# Mutating a nanobody against a CMP/dCMP-type deaminase

The target was a CMP/dCMP-type deaminase domain-containing protein.

Target sequence: MSRLDWKQYALMIAKVASARSEDPYQQVGACVLRKDHSVACVGYNGAPPGVEIDWSNRDERRARVIHAEANAFRYLRPQEGYLLAATLLPCRSCIQLAASYGIDKIVYADEYEKDDMAHKLCAEFGIELVKITPG

Starting nanobody, numbered sequentially along the chain: QVQLVESGGGLVQAGGSLRLSCTASGYPLFLLPTAWYRQAPGKERELVAAISGVGKTGYADSVKGRFTISRDNTKNTVSLQMDSLKPEDTAVYYCNAKGYLLFDFGSTDFWGQGTQVTVSS

Modelled complex:
């Protein structure tokens, strides 16, 4: 019986975290592992605590919803994280944040649209970017 | 394997009501966002209504106030109550469940076969 590797392990934790998302359109989760493979933080996309939004209103969502990665990074010290697992390919801003925190690797499960800029930025920043596909 | 089955479509006069149901087998829907989409002939498939795993809902502007999405976890069913129907609501309606299965390492996107809704003048 094969054992989950650390990339798969982190992605499963990110998937569990995404289950808490209130977003009816896109549930996103994130998990950061340290170099020793301990869990540093988790997050899911959502409005800040105590903020109610009309999920049918696009302008309200765009102004108030924080990405899963950004929510997770609230609990992360610079250079503490090693691997970011996200259920959805991180946006440009989240890749910039990952680089600023010293993340070495990003793994993801899905992508909304193909995003050549995400791959280009990760290559420029020295971040390994890997899609985890179903076996 | 998750399977989604829609029911409740049919022919109805403008101003009437229909209730669509989507029942899932193989996975509990409260763990996945679930949505109704529709596609009229010659048009792109469009989102109608969505419900998150925790019960928050969203609607397209064209149906807001007329349609209500709900979930019954005991029957593993998501429903779309459609009131004040208009001829422009005529379409094939599809149930969609999308998200991340706990025991699958990829994303997943499941579609039902669709159910026809026809609203006559």
């Amino acid at each position: 019986m094969s054992r989950l590797d650390w990339k798969q392990y982190a992605l499963m934790i990110a998937k569990v975290a995404s289950a808490r998302s209130e977003d009816p359109y896109q549930q996103v989760g994130a998990c950061v592992l340290r170099k020793d493979h301990s869990v540093a933080c988790v997050g899911y996309n959502g409005a800040p605590p105590g903020v109610e939004i009309d999920w049918s209103n696009r302008d309200e969502r765009r102004a108030r919803v924080i990405h899963a990665e950004a929510n997770a990074f609230r609990y992360l010290r610079p250079q503490e994280g090693y691997l970011l697992a996200a259920t959805l390919l991180p946006c440009r801003s989240c890749i910039q944040l990952a680089a600023s925190y010293g993340i070495d690797k990003i793994v993801y499960a899905d992508e909304y649209e193909k995003d050549d800029m995400a791959h280009k930025l990760c290559a420029e920043f020295g971040i390994e970017l890997v899609k985890i596909t179903p076996g | 394997q998750v399977q989604l089955v829609e029911s409740g479509g049919g022919l109805v006069q403008a101003g009437g009501s229909l209730r669509l149901s989507c029942t899932a087998s193989g996975y509990p829907l409260f763990l996945l966002p679930t949505a109704w989409y529709r596609q009229a002939p010659g048009k792109e498939r469009e989102l109608v209504a969505a419900i998150s795993g925790v019960g928050k809902t969203g609607y397209a502007d064209s149906v807001k106030g007329r349609f209500t999405i709900s979930r019954d976890n005991t029957k593993n069913t998501v429903s779309l109550q459609m009131d004040s129907l208009k001829p422009e609501d005529t379409a094939v309606y599809y149930c969609n469940a999308k998200g991340y299965l706990l025991f699958d390492f990829g994303s997943t996107d499941f579609w039902g076969q669709g159910t026809q809704v026809t609203v006559s003048s």

All structures and binding outcomes here were computed, and none was measured.

## 1. L102V and F105L

Under L102V and F105L, both in CDR3, predicted binding was worse than for the starting design, which remained the incumbent. The binder's Phe105 had rested against target Leu4, Gln8, Met12 and Ile132, whereas leucine reached only Gln8 and Met12. Shortening Leu102 removed a glancing contact with target Val16, and binder Tyr100 also lost its hold on target Thr87. The smaller side chains probably covered this largely hydrophobic patch less well.

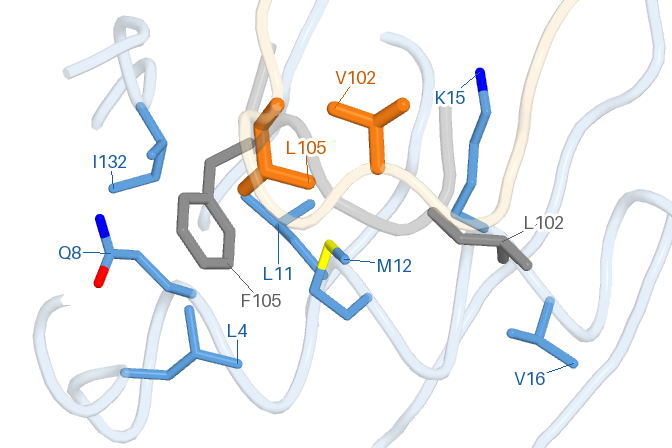
F105L and L102V near target Gln8, Met12, Val16 and Ile132, with old side chains gray, new ones orange and target residues blue. Here and below, any dashes link polar atoms that lie close in one sampled model; the description keeps to bonds found in a majority of the models.

## 2. K56E and Y100A

For the K56E and Y100A variant, expected binding was far weaker than the incumbent's. In CDR2, Lys56 had formed a salt bridge with target Glu52, while Tyr100 in CDR3 had lain against target Lys15, Thr87, Ala109 and Asp110. The variant could not be placed reliably on the target. Charge repulsion and loss of the ring were both plausible causes.

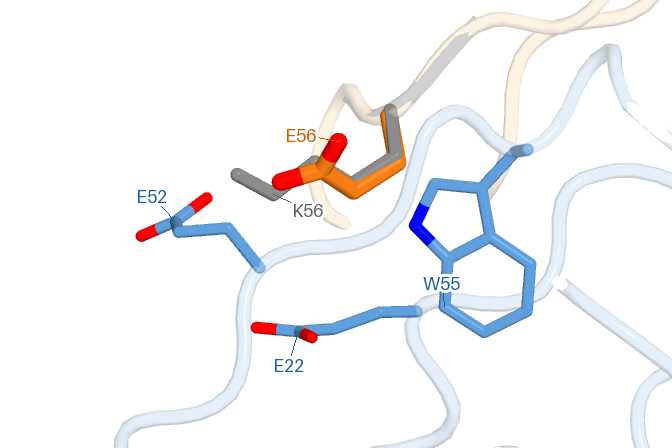
K56E beside target Glu22, Glu52 and Trp55.

## 3. S52I and Y100H

Introducing S52I and Y100H brought a steep decline in predicted binding. Ser52 in CDR2 had sat against target Glu22 and Pro24, hydrogen bonding to the Glu22 backbone. Isoleucine added bulk without a hydroxyl, and histidine offered a smaller, more polar ring at binder position 100. Either could have hurt, but no dependable pose emerged to show how.

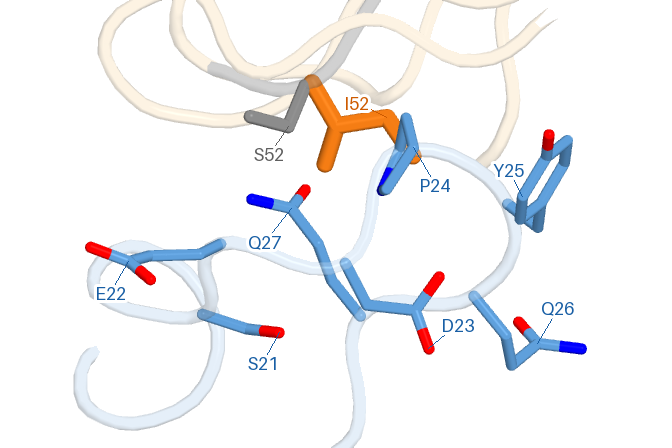
S52I near target Glu22, Asp23 and Pro24, with the variant laid onto the earlier design's pose.

## 4. L101W

Carrying L101W, the binder formed a weaker predicted interaction than the incumbent did. Leu101 in CDR3 had only brushed target Lys15, and the variant's placement was uncertain, so the contacts did not explain the loss.

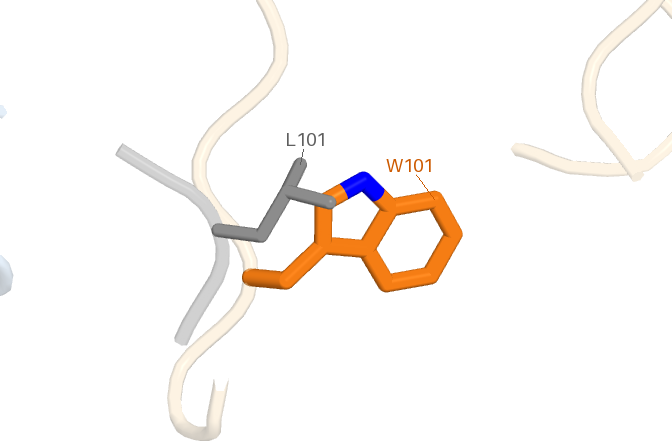
L101W, with no target residue close enough to be drawn.

## 5. S52N and S107F

Under S52N and S107F, modelled binding was far worse. Both binder serines had made hydrogen bonds, Ser52 to the backbone of target Glu22 and Ser107, in CDR3, to target Asp110. Asparagine, though polar, may have been too large, and phenylalanine had no hydroxyl to offer the carboxylate. No trustworthy pose was available to check either idea.

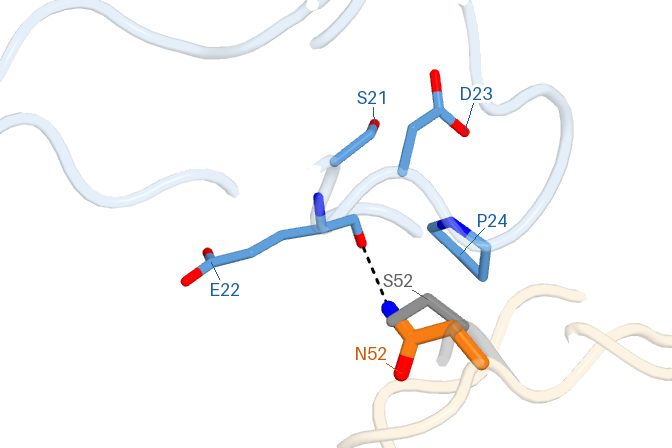
S52N beside target Ser21, Glu22, Asp23 and Pro24.

## 6. G58A and Y100F

For the G58A and Y100F variant, expected binding was stronger, and it became the incumbent. Gly58 in CDR2 had merely grazed the target, but alanine settled against target Pro24, Tyr25 and Trp55, rings well suited to a methyl group. Without the hydroxyl, binder Phe100 gave up the hydrogen bond to target Thr87 and lay against Lys15 and Val16. Binder Lys98 gained a hydrogen bond to the backbone of target Tyr25, although backbone bonds were lost elsewhere. Better nonpolar packing may have outweighed the losses, but neither mutation was tested alone.

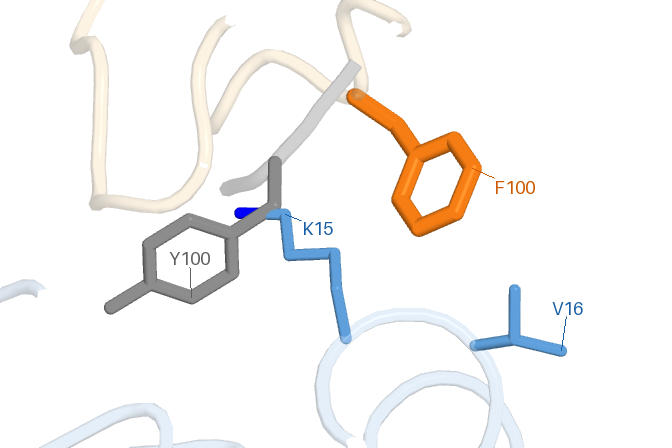
Y100F beside target Lys15 and Val16, with the old binder laid onto the new pose.

## 7. P33H and K98Y

Introducing P33H and K98Y led to a decline in predicted binding. In CDR1, His33 kept proline's contact with target Gln27 and added Pro24. In CDR3, Tyr98 exchanged lysine's hydrogen bond to the target's Tyr25 backbone for one to Asp110. Binder Phe100 and Leu102 meanwhile came away from target Val16 and Met12, respectively, so the new contacts may have come at the expense of packing on that helix.

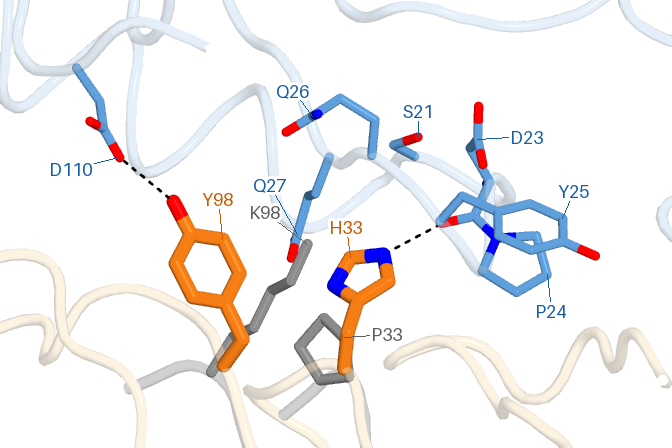
P33H and K98Y with target Pro24, Tyr25, Gln27 and Asp110.

## 8. S52Y

Carrying S52Y, the binder was predicted to interact far more weakly than the incumbent. No credible pose was found, and this time the loss could be assigned to binder position 52 alone. Tyrosine probably could not fit where serine had tucked against target Glu22 and Pro24, a reading also consistent with the isoleucine and asparagine variants.

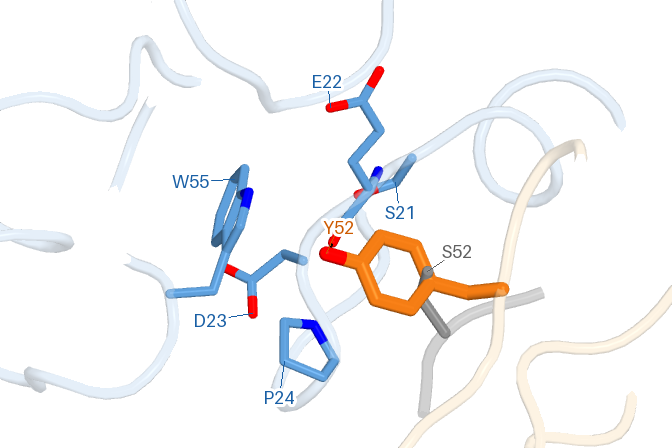
S52Y near target Glu22, Pro24 and Trp55.

## 9. T57Q

Under T57Q, computed binding was essentially unaffected, and the incumbent stayed. Threonine and glutamine at this CDR2 position both only skimmed target Pro24 and Trp55, suggesting that neither contributed much.

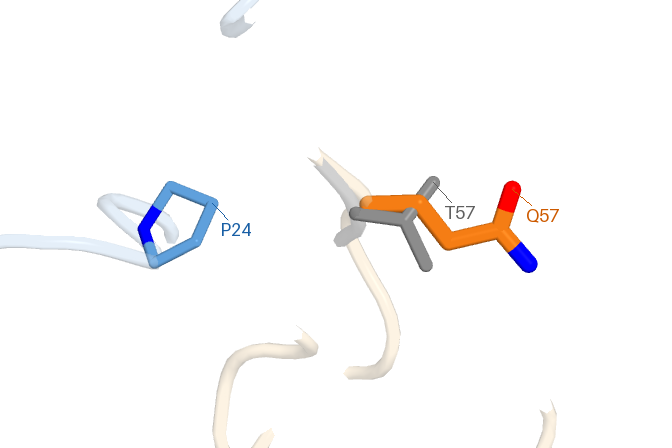
T57Q near target Pro24.

## 10. K56H and K98Y

For the K56H and K98Y variant, expected binding was much weaker than the incumbent's. Binder His56 kept lysine's contact with target Glu22 and added packing and a hydrogen bond to Trp55. Binder Tyr98 again bonded to target Asp110 instead of Tyr25, packing on target Met12 and Val16 again loosened, and binder Ser107 lost its backbone bond to Asp110. The repetition suggested that Tyr98 disturbed CDR3, while removing a positive charge beside an acidic loop may have added to the cost.

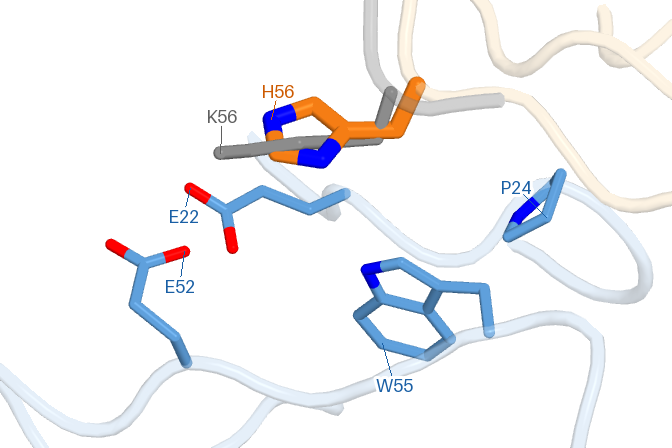
K56H among target Glu22, Pro24, Glu52 and Trp55.

## 11. V54N

Introducing V54N in CDR2 lowered predicted binding. Asparagine preserved valine's contact with target Glu22 and added a hydrogen bond to it, but binder Lys98 lost its bond to target Tyr25. The new bond may not have repaid the cost of stripping water from the amide.

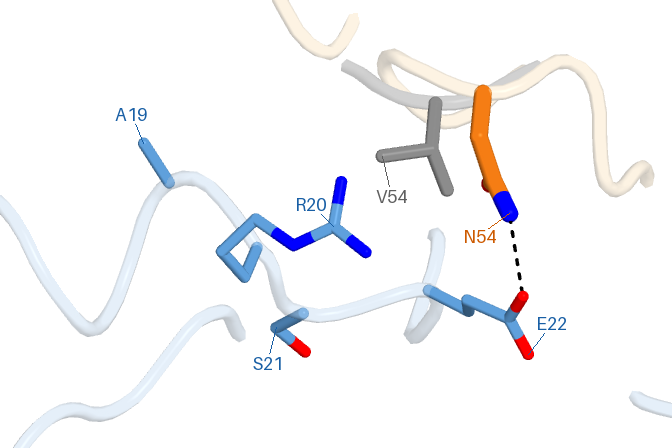
V54N beside target Ala19, Arg20, Ser21 and Glu22.

## 12. P33R

Carrying P33R, the binder formed a stronger predicted interaction and became the new incumbent. Proline had simply leaned on target Gln27. Arginine also lay along target Pro24 and hydrogen bonded to its backbone, while the binder's own backbone at Arg33 and Gly53 bonded to Gln27. A long donor side chain, together with the backbone NH that proline lacks, probably suited this loop. Binder Val54 also gained contact with target Arg20, although binder Lys98 let go of target Tyr25.

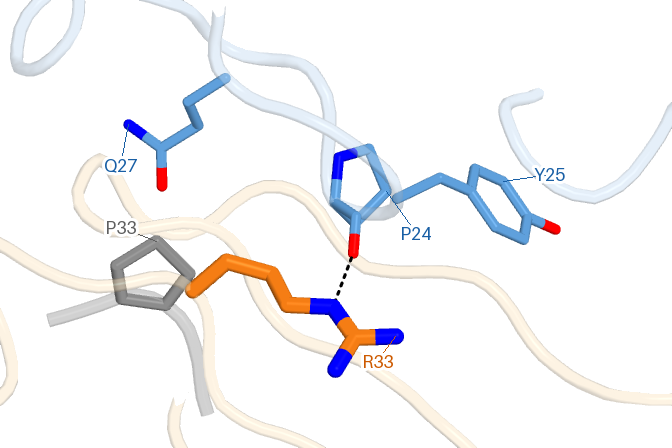
P33R with target Pro24, Tyr25 and Gln27.

## 13. F105Y

Under F105Y, modelled binding was about the same, so phenylalanine was kept. The ring retained target Gln8 and Ile132 but traded Leu11, Met12 and Lys15 for Thr133 and Pro134. Binder Ser107 gained a hydrogen bond to target Asp110, while binder Lys56 lost its salt bridge to target Glu52. The gains and losses apparently cancelled.

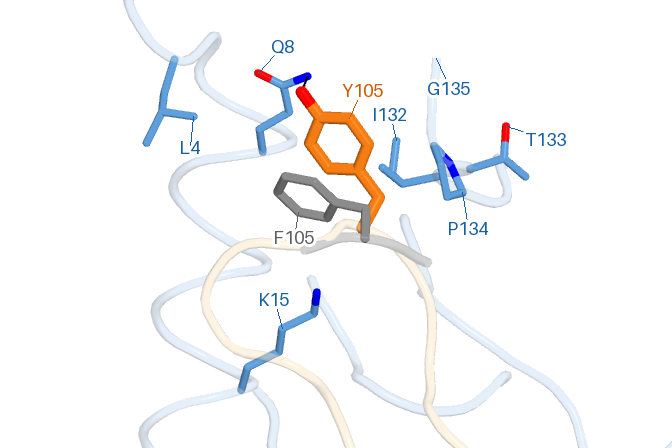
F105Y near target Gln8, Lys15, Ile132, Thr133 and Pro134.

## 14. A58Y and F100M

For the A58Y and F100M variant, expected binding fell far below the incumbent's. Its position on the target was unresolved. Tyrosine may have overfilled the space that binder Ala58 occupied against target Pro24, Tyr25 and Trp55, and flexible methionine may have been a poor substitute for a flat ring against target Lys15, Thr87, Ala109 and Asp110.

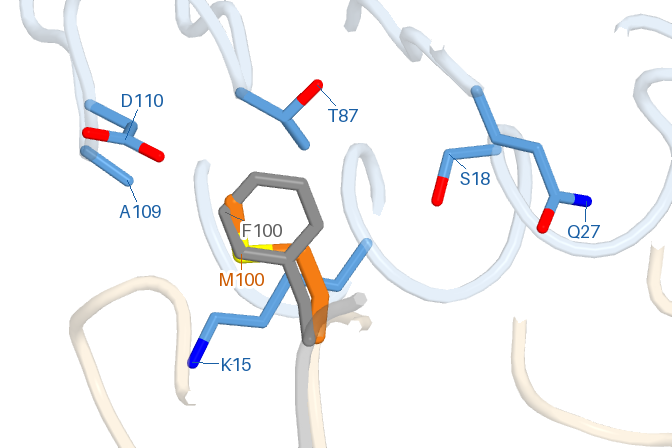
F100M among target Lys15, Thr87, Ala109 and Asp110.

## 15. S107L and T108Q

Introducing S107L and T108Q in CDR3 improved predicted binding, and both were kept. In the incumbent, Ser107 had made no consistent contact, and Thr108 had hydrogen bonded to target Asp110. Now Leu107 lay against Asp110 and bonded to it through its own backbone, while Gln108 had no lasting partner. Binder Arg33 shifted from target Gln27 to Tyr25, and the backbone of binder Leu31 took over the bonding to Gln27. The gain may have reflected this wider resettling and could not be credited to either mutation alone.

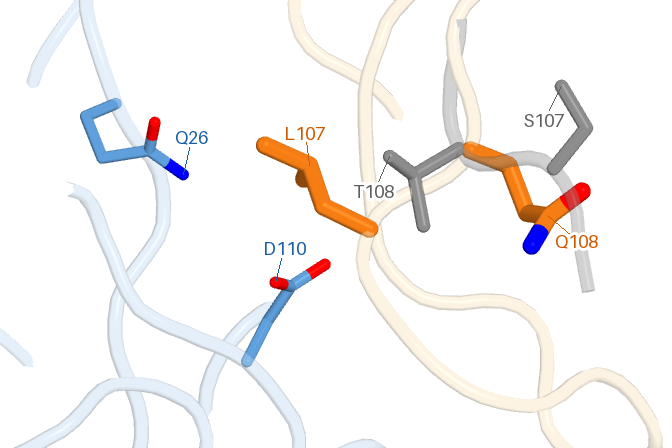
S107L and T108Q near target Gln26 and Asp110, with the old binder laid onto the new pose.

## What the target wants from a binder

The best design carried P33R, G58A, Y100F, S107L and T108Q. Its interface was confidently modelled, and its predicted binding was far better than the starting nanobody's.

Final sequence: QVQLVESGGGLVQAGGSLRLSCTASGYPLFLLRTAWYRQAPGKERELVAAISGVGKTAYADSVKGRFTISRDNTKNTVSLQMDSLKPEDTAVYYCNAKGFLLFDFGLQDFWGQGTQVTVSS

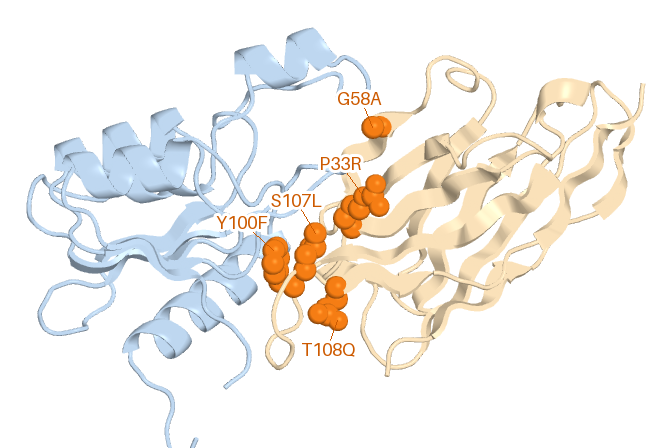
The whole final complex, with the target pale blue, the binder pale orange and side chains that differ from the start as orange spheres.

Against the target loop from Glu22 to Gln27, the predictions favored a binder with arginine at 33 to reach backbone carbonyls, small residues at 52 and 58, and valine over asparagine at 54. Positive charge suited the neighboring acidic loop, where binder Lys56 and framework Lys64 paired with target Glu52 and Asp54.

In CDR3, they favored phenylalanine or tyrosine at 100, against target Lys15 and Thr87, and at 105, against target Ile132. Hydrophobic binder residues Leu102 and Phe103 covered target Met12, while Leu107, introduced alongside Gln108, held target Asp110.

The predictions argued against bulk at binder position 52 and tryptophan at 101. On the less direct evidence of paired mutations, they also disfavored replacing Lys56, placing tyrosine at 58 or 98, and shrinking the side chains at 100, 102 and 105.